The starting design is an 85-residue helical minibinder against a DUF669 domain-containing protein. Its second helix lies along the target's strands and an adjoining loop, while its first and third helices and its N-terminal tail reach the surfaces nearby.

Target: MNLQEMANQHLKNFNAAKDNPNQMDDGLPAGSYDVVVDQAGHRVYKSGYDAVAFNLEVVQGDYVGRKELINIDLDGEATQKYEFLMKKNIQMISQMAYVCSIELTNADWESEDTVGNAFREAVGKQLILHVEKGQTKKGKDFTNYSFEAYADDTIDIDDSNIPF

Starting binder: SEEIDLTDEQYKLLDKIQSNESEIMKKAKKRAAESASSGSGSSFSEDDVDDVRAGFSAMRNSPEMFILKIMANPKLLKIFKELLQ

Predicted complex (target, then binder):
């Protein structure tokens, strides 16, 4: 295979304006990441799968530019059947709202659509994403996400130079 | 309890998908790109790639929930089975 054929093959699915050549399909390794919310809200995929979706982008460190997609469903058959999944998913959404300074009301919890719409103000917010890896009793890999408020890093030099 | 009861068949399918995540994603992207470049108005598009990506996101969060979700969704199940071939 010559260079022309290799370039054709490896650029076919690459959008130079939008894609990150360092993006990996297997998700972020375990760790803590400073991220920004690129997209947030209720998403209905072509197949009919729907969730509250968060697309998070790493903004500093070794993995800058990496994106992590987190889909959290509340009306899926499995989530409705297994209370510990519902509990986990509700708590993840509530934590994300807290770190994005969004107050979820009782009305927001009517559906995935209404709770997802509460996150329209989340785009552009910064937070700390914690990624933990684990295995089920059957040895299946999974990822636990948690969210921490990003400290507003006001320029301390400016504060000390302008005491008021 | 925090246990999800999956059948042996469900665990086998989960194993196949989990073990082939990168290849499934590559096939999905290739299939969408081939359809777009041919101009045929294919039934497989970037929206289908997004469905696959959403499936892998769900799998990372809860592999048992993921497999239950796709098995309850004939369109999504068909996509993953075709991409495993």
């Amino acid at each position: 295979m010559n260079l022309q054929e290799m370039a054709n093959q490896h650029l076919k699915n690459f959008n130079a304006a939008k894609d990150n050549p360092n993006q990996m399909d297997d998700g972020l390794p375990a760790g803590s990441y400073d991220v920004v919310v690129d997209q947030a809200g209720h998403r209905v995929y072509k197949s009919g799968y729907d969730a509250v979706a968060f697309n998070l982008e790493v903004v500093q460190g070794d993995y800058v530019g990496r994106k992590e997609l987190i889909n959290i469903d509340l009306d899926g058959e499995a989530t409705q059947k297994y209370e510990f999944l519902m509990k986990k998913n509700i708590q993840m959404i509530s934590q994300m709202a807290y770190v994005c300074s969004i107050e979820l009301t009782n009305a927001d919890w009517e559906s995935e659509d209404t709770v997802g719409n509460a996150f329209r103000e989340a785009v552009g917010k910064q937070l700390i994403l914690h990624v933990e890896k684990g295995q089920t009793k059957k040895g299946k890999d999974f990822t636990n996400y948690s969210f921490e408020a990003y400290a507003d890093d006001t320029i301390d030099i400016d504060d000390s130079n302008i005491p008021f | 309890s925090e246990e999800i009861d999956l059948t042996d068949e469900q665990y086998k399918l989960l194993d196949k998908i989990q073990s082939n995540e990168s290849e499934i994603m590559k096939k999905a992207k290739k299939r969408a790109a081939e359809s777009a470049s041919s101009g045929s108005g294919s039934s497989f598009s970037e929206d289908d790639v997004d469905d696959v990506r959403a499936g892998f996101s769900a799998m990372r969060n809860s592999p048992e929930m993921f497999i239950l979700k796709i098995m309850a969704n004939p369109k999504l199940l068909k996509i993953f089975k075709e991409l495993l071939q």

Every structure and binding change described here is a computer prediction, not an experimental observation. Each step edits the template, meaning the best design so far.

## Step 1: M65V

With M65V, affinity for the target will probably stay put. In the binder's third helix, valine rests against the target's Ala78 and Leu85 just as methionine does, so a smaller hydrophobic side chain seems sufficient. The template keeps Met65.

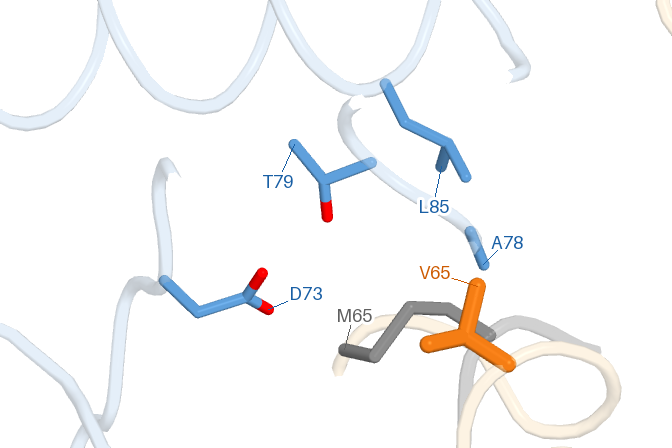
M65V near the target's Ala78 and Leu85, with the old side chain gray, the new one orange and target residues blue. Throughout, dashed lines are the polar contacts of just the one model drawn; some don't hold up in repeat predictions, and the text doesn't count them.

## Step 2: D50N

The modeled complex suggests that D50N leaves binding essentially unchanged. This second-helix position gives up a salt bridge to the target's Arg43, and the neutral asparagine lies against the target's Tyr45. The charge pair looks dispensable, though Asp50 stays.

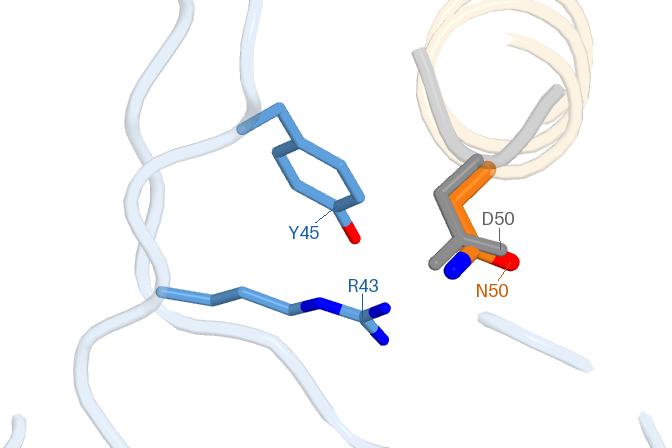
D50N with the target's Arg43 and Tyr45.

## Step 3: R60D and L76K

Together, R60D and L76K are likely detrimental to binding. Position 60, in the second helix, keeps its backbone hydrogen bond to the target's Thr143 but reverses its charge. In the fourth helix, lysine largely loses leucine's contact with the target's Ser47. Either edit could be responsible, and neither is kept.

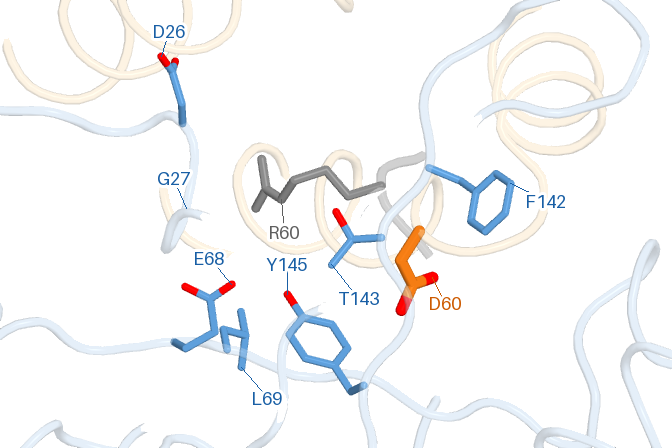
R60D with the target's Glu68, Thr143 and Tyr145.

## Step 4: E2K

Given E2K, the binder is predicted to bind as before. Glu2 in its tail leans on the target's Phe84, whereas lysine only grazes the ring. Neither that contact nor the charge appears to matter much, and the template stands.

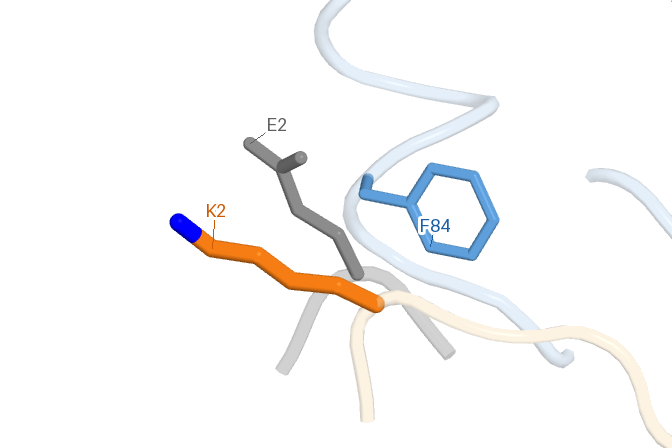
E2K beside the target's Phe84.

## Step 5: D51V

So here's the deal with D51V: it is expected to bind worse. From the second helix, Asp51 hydrogen-bonds to the backbone of the target's Lys46 and Ser47, and to the Ser47 side chain. Valine still touches this loop but has no polar atoms in its side chain to make those bonds. The binder's Asp48 also loses its salt bridge to Lys46. Asp51 seems to anchor a small network, and it stays.

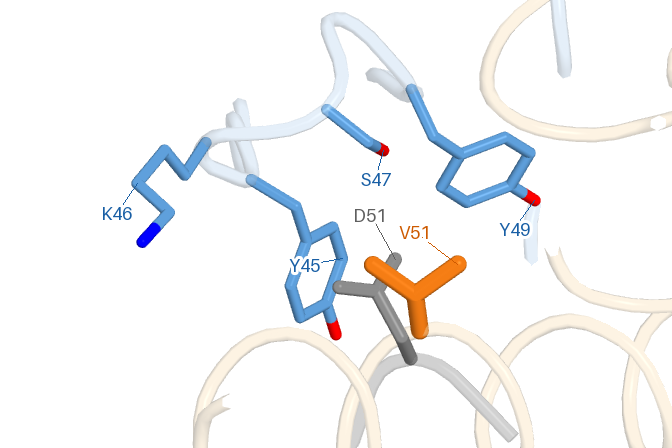
D51V with the target's Tyr45, Lys46 and Ser47.

## Step 6: E3D

E3D is likely a wash. The shorter acid keeps the tail against the target's Lys137 and forms a salt bridge with it. A charge pair between loops may be worth little when water competes for both partners. The template keeps Glu3.

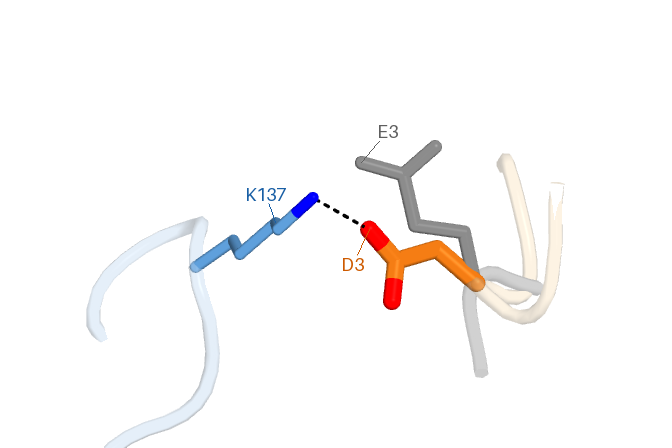
E3D beside the target's Lys137.

## Step 7: E64H

After E64H, affinity will probably hold steady. Glutamate and histidine both sit against the target's Thr136 from the third helix, which suggests that this contact needs no negative charge. The edit is not carried forward.

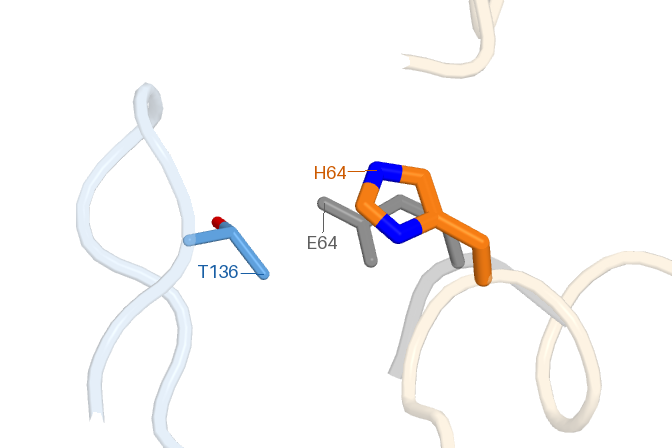
E64H beside the target's Thr136.

## Step 8: D15E

In the modeled complex, D15E makes no real difference to binding. Either acid reaches from the first helix to form a salt bridge with the target's Lys140, whose flexible side chain presumably accommodates the extra length. Asp15 remains.

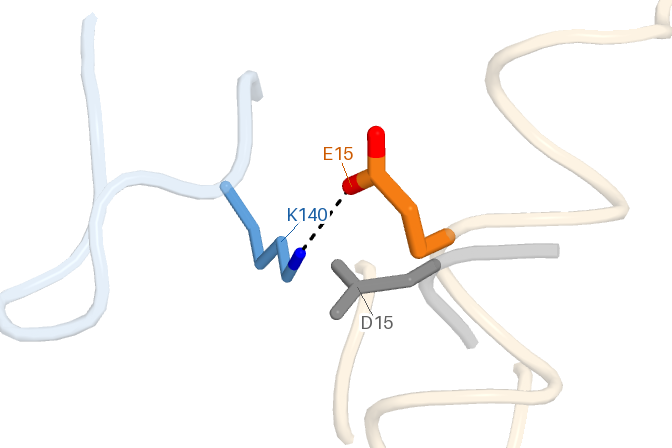
D15E beside the target's Lys140.

## Step 9: R60M

Relative to the template, R60M likely harms binding. Methionine preserves the backbone hydrogen bond to the target's Thr143 and nestles against that residue, while the binder's Leu76 loses touch with the target's Ser47. Both replacements tried at position 60 remove a positive, hydrogen-bonding group, and this single edit suggests that the group matters. Arg60 stays.

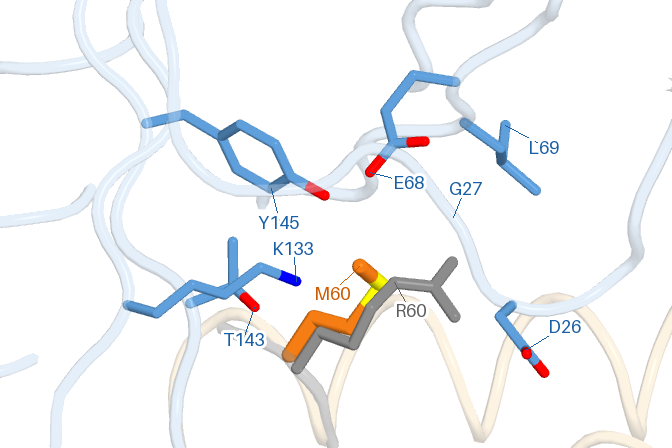
R60M with the target's Glu68, Thr143 and Tyr145.

## Step 10: E2A

Carrying E2A, the binder is expected to bind much as it did. Alanine hardly reaches the target's Phe84, which glutamate rests on. As with lysine, weakening this tail contact seems to cost little. The template is unchanged.

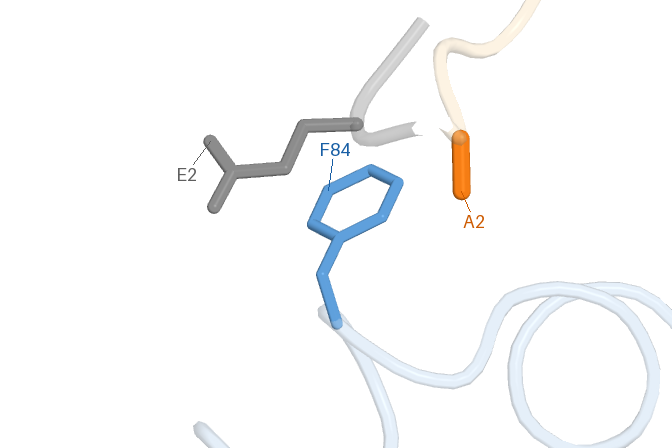
E2A beside the target's Phe84, with the old binder laid onto the new pose.

## Step 11: E21R

Here's the story with E21R: it is predicted to bind better. Glu21, in the first helix, only brushes the target's Asp25 and Asp26, which share its negative charge. Arginine settles against both and forms a salt bridge with Asp26, so complementary charge is the probable explanation. The binder's Arg60 also gains a hydrogen bond to the target's Tyr145. E21R joins the template.

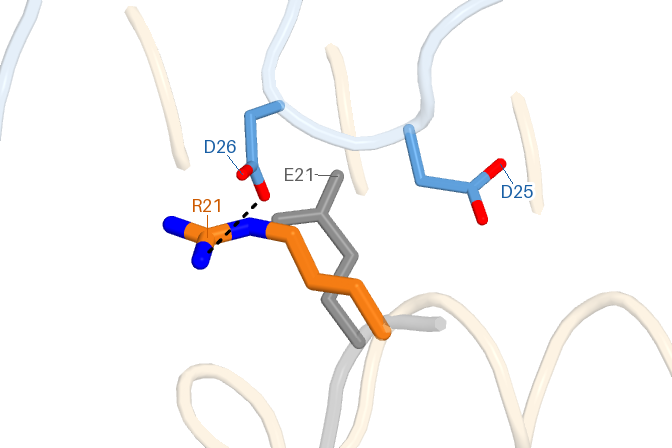
E21R with the target's Asp25 and Asp26.

## Step 12: N73L

N73L is likely a major setback. Asn73, in the loop between the binder's third and fourth helices, hydrogen-bonds to the backbone of the target's Ser47. Leucine's side chain cannot do that, which may explain the result, but the variant has no reliable predicted placement from which to read new contacts. Asn73 stays.

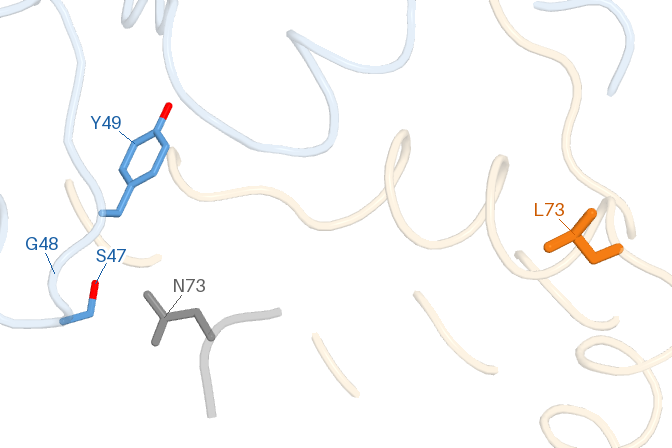
N73L near the target's Ser47, Gly48 and Tyr49, with the variant laid onto the template's pose.

## Step 13: K69D

With K69D, affinity will probably increase. That is surprising on charge alone, since this third-helix position trades a salt bridge with the target's Asp73 for a like charge beside it. But aspartate also tucks against the target's Gly76 and hydrogen-bonds to the backbone of its Glu77 and Ala78.

Those two residues begin a helix, where free backbone NH groups suit a short acidic side chain. Capping that helix plausibly outweighs the repulsion. K69D enters the template.

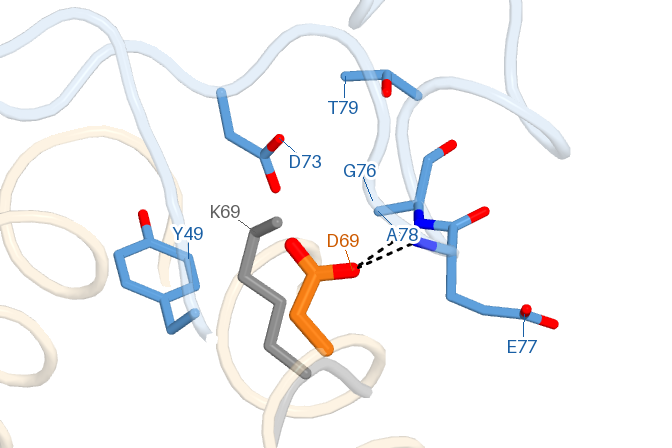
K69D with the target's Asp73, Gly76, Glu77 and Ala78.

## Step 14: I4Q and Q18H

The modeled complex suggests that I4Q with Q18H greatly loosens binding. The tail's Ile4 covers a hydrophobic patch formed by the target's Tyr82, Phe84 and Leu85, while glutamine holds only Tyr82, albeit with a hydrogen bond. In the first helix, histidine loses Gln18's hydrogen bond to the backbone of the target's Asp141. Uncovering the patch is a plausible cause, but the edits are not tested separately. Both are dropped.

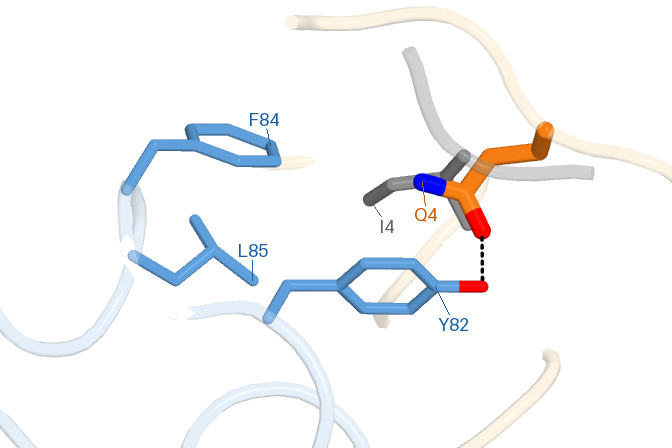
I4Q with the target's Tyr82, Phe84 and Leu85.

## Step 15: A72D

A72D is likely neutral for binding. Ala72, at the end of the binder's third helix, touches the target's Glu77, and aspartate puts a like charge beside it. The contacts do not explain why this goes unpunished. The template keeps alanine.

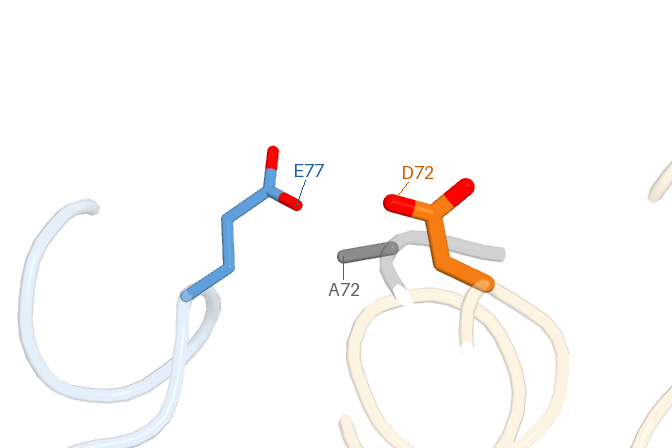
A72D beside the target's Glu77.

## Step 16: A54S and A58N

Given A54S and A58N, the binder is predicted to bind more readily. Both sit in the second helix. Ser54 keeps alanine's contact with the target's Tyr45, gives up the one with Tyr49 and adds a hydrogen bond to the target's Asn71. Asn58 hydrogen-bonds to both Tyr49 and Asn71, where alanine scarcely reached Tyr49.

The new network seems to outweigh hydrogen bonds to the target's backbone lost by the binder's Gln18 and Ser57. Neither edit can take the credit alone, and both join the template.

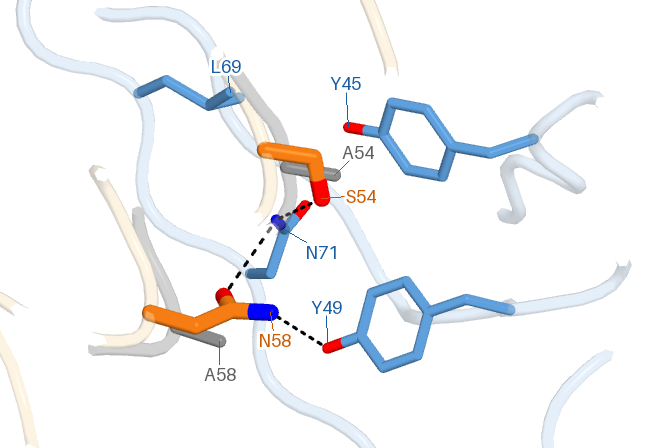
A54S and A58N with the target's Tyr45, Tyr49 and Asn71.

## Step 17: R53Q

As for R53Q, it is expected to bind about the same. Arg53, in the second helix, only skims the target's Leu69, and glutamine makes no lasting contact, so there is apparently little to lose. Arg53 remains.

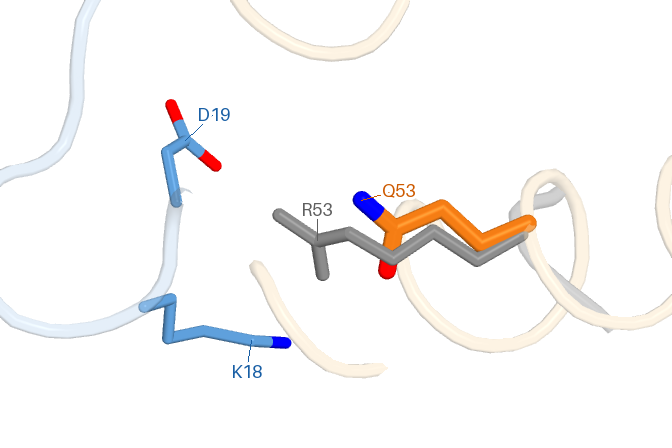
R53Q with the target's Lys18 and Asp19.

## Step 18: Q18D and S57K

Q18D with S57K is likely a wash. In the first helix, Asp18 turns a faint contact with the target's Lys140 into a salt bridge. In the second, Lys57 pairs with the target's Asp25 but gives up serine's hydrogen bond to the backbone of the target's Leu69. The binder's Tyr11 also slips off Lys140, and its Arg21 loses a bond to the Asp25 backbone. Gains and losses may cancel, and neither edit is kept.

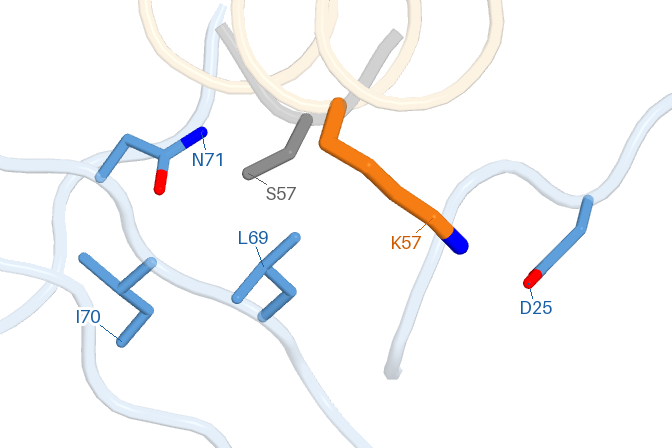
S57K with the target's Asp25, Leu69 and Asn71.

## What the target wants

The best design carries E21R, A54S, A58N and K69D. Its interface is confidently modeled, and it is predicted to bind far better than the starting binder.

Final binder: SEEIDLTDEQYKLLDKIQSNRSEIMKKAKKRAAESASSGSGSSFSEDDVDDVRSGFSNMRNSPEMFILDIMANPKLLKIFKELLQ

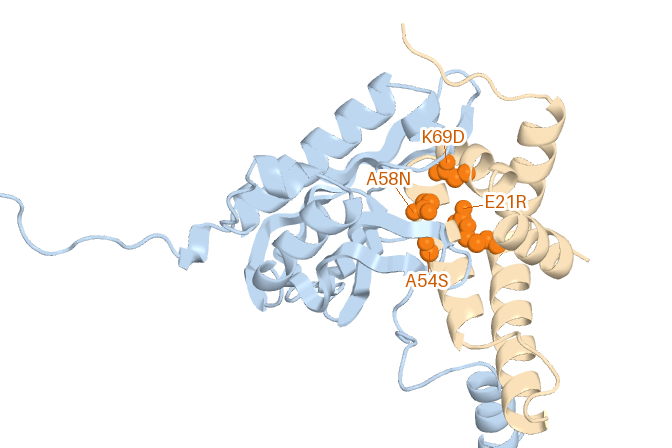
The final complex, with the target pale blue, the binder pale orange and the side chains from E21R, A54S, A58N and K69D as orange spheres.

The predictions favor short polar side chains that meet the target's exposed backbone. The binder's Asp51 and Asn73 hold the loop around the target's Ser47, and its Asp69 caps the helix beginning at the target's Glu77. Serine and asparagine at binder positions 54 and 58 are favored as a pair, offering hydrogen bonds to the target's Tyr49 and Asn71.

Arginine is preferred at binder position 21, facing the target's Asp25 and Asp26, and at position 60, which in the final model bonds with the target's Glu68 and Tyr145. A hydrophobic residue at binder position 4 looks worth keeping over the target's Tyr82, Phe84 and Leu85, though that evidence comes from a paired edit. Binder positions 2, 3, 15, 50, 53, 64, 65 and 72 tolerate the changes tried.

The predictions argue against putting hydrophobic side chains at the polar anchors 51, 60 and 73. They also give little reason to chase salt bridges for their own sake: several come or go with no clear effect, and at position 69 the variant that gives one up for hydrogen bonds to the target's backbone is expected to bind better.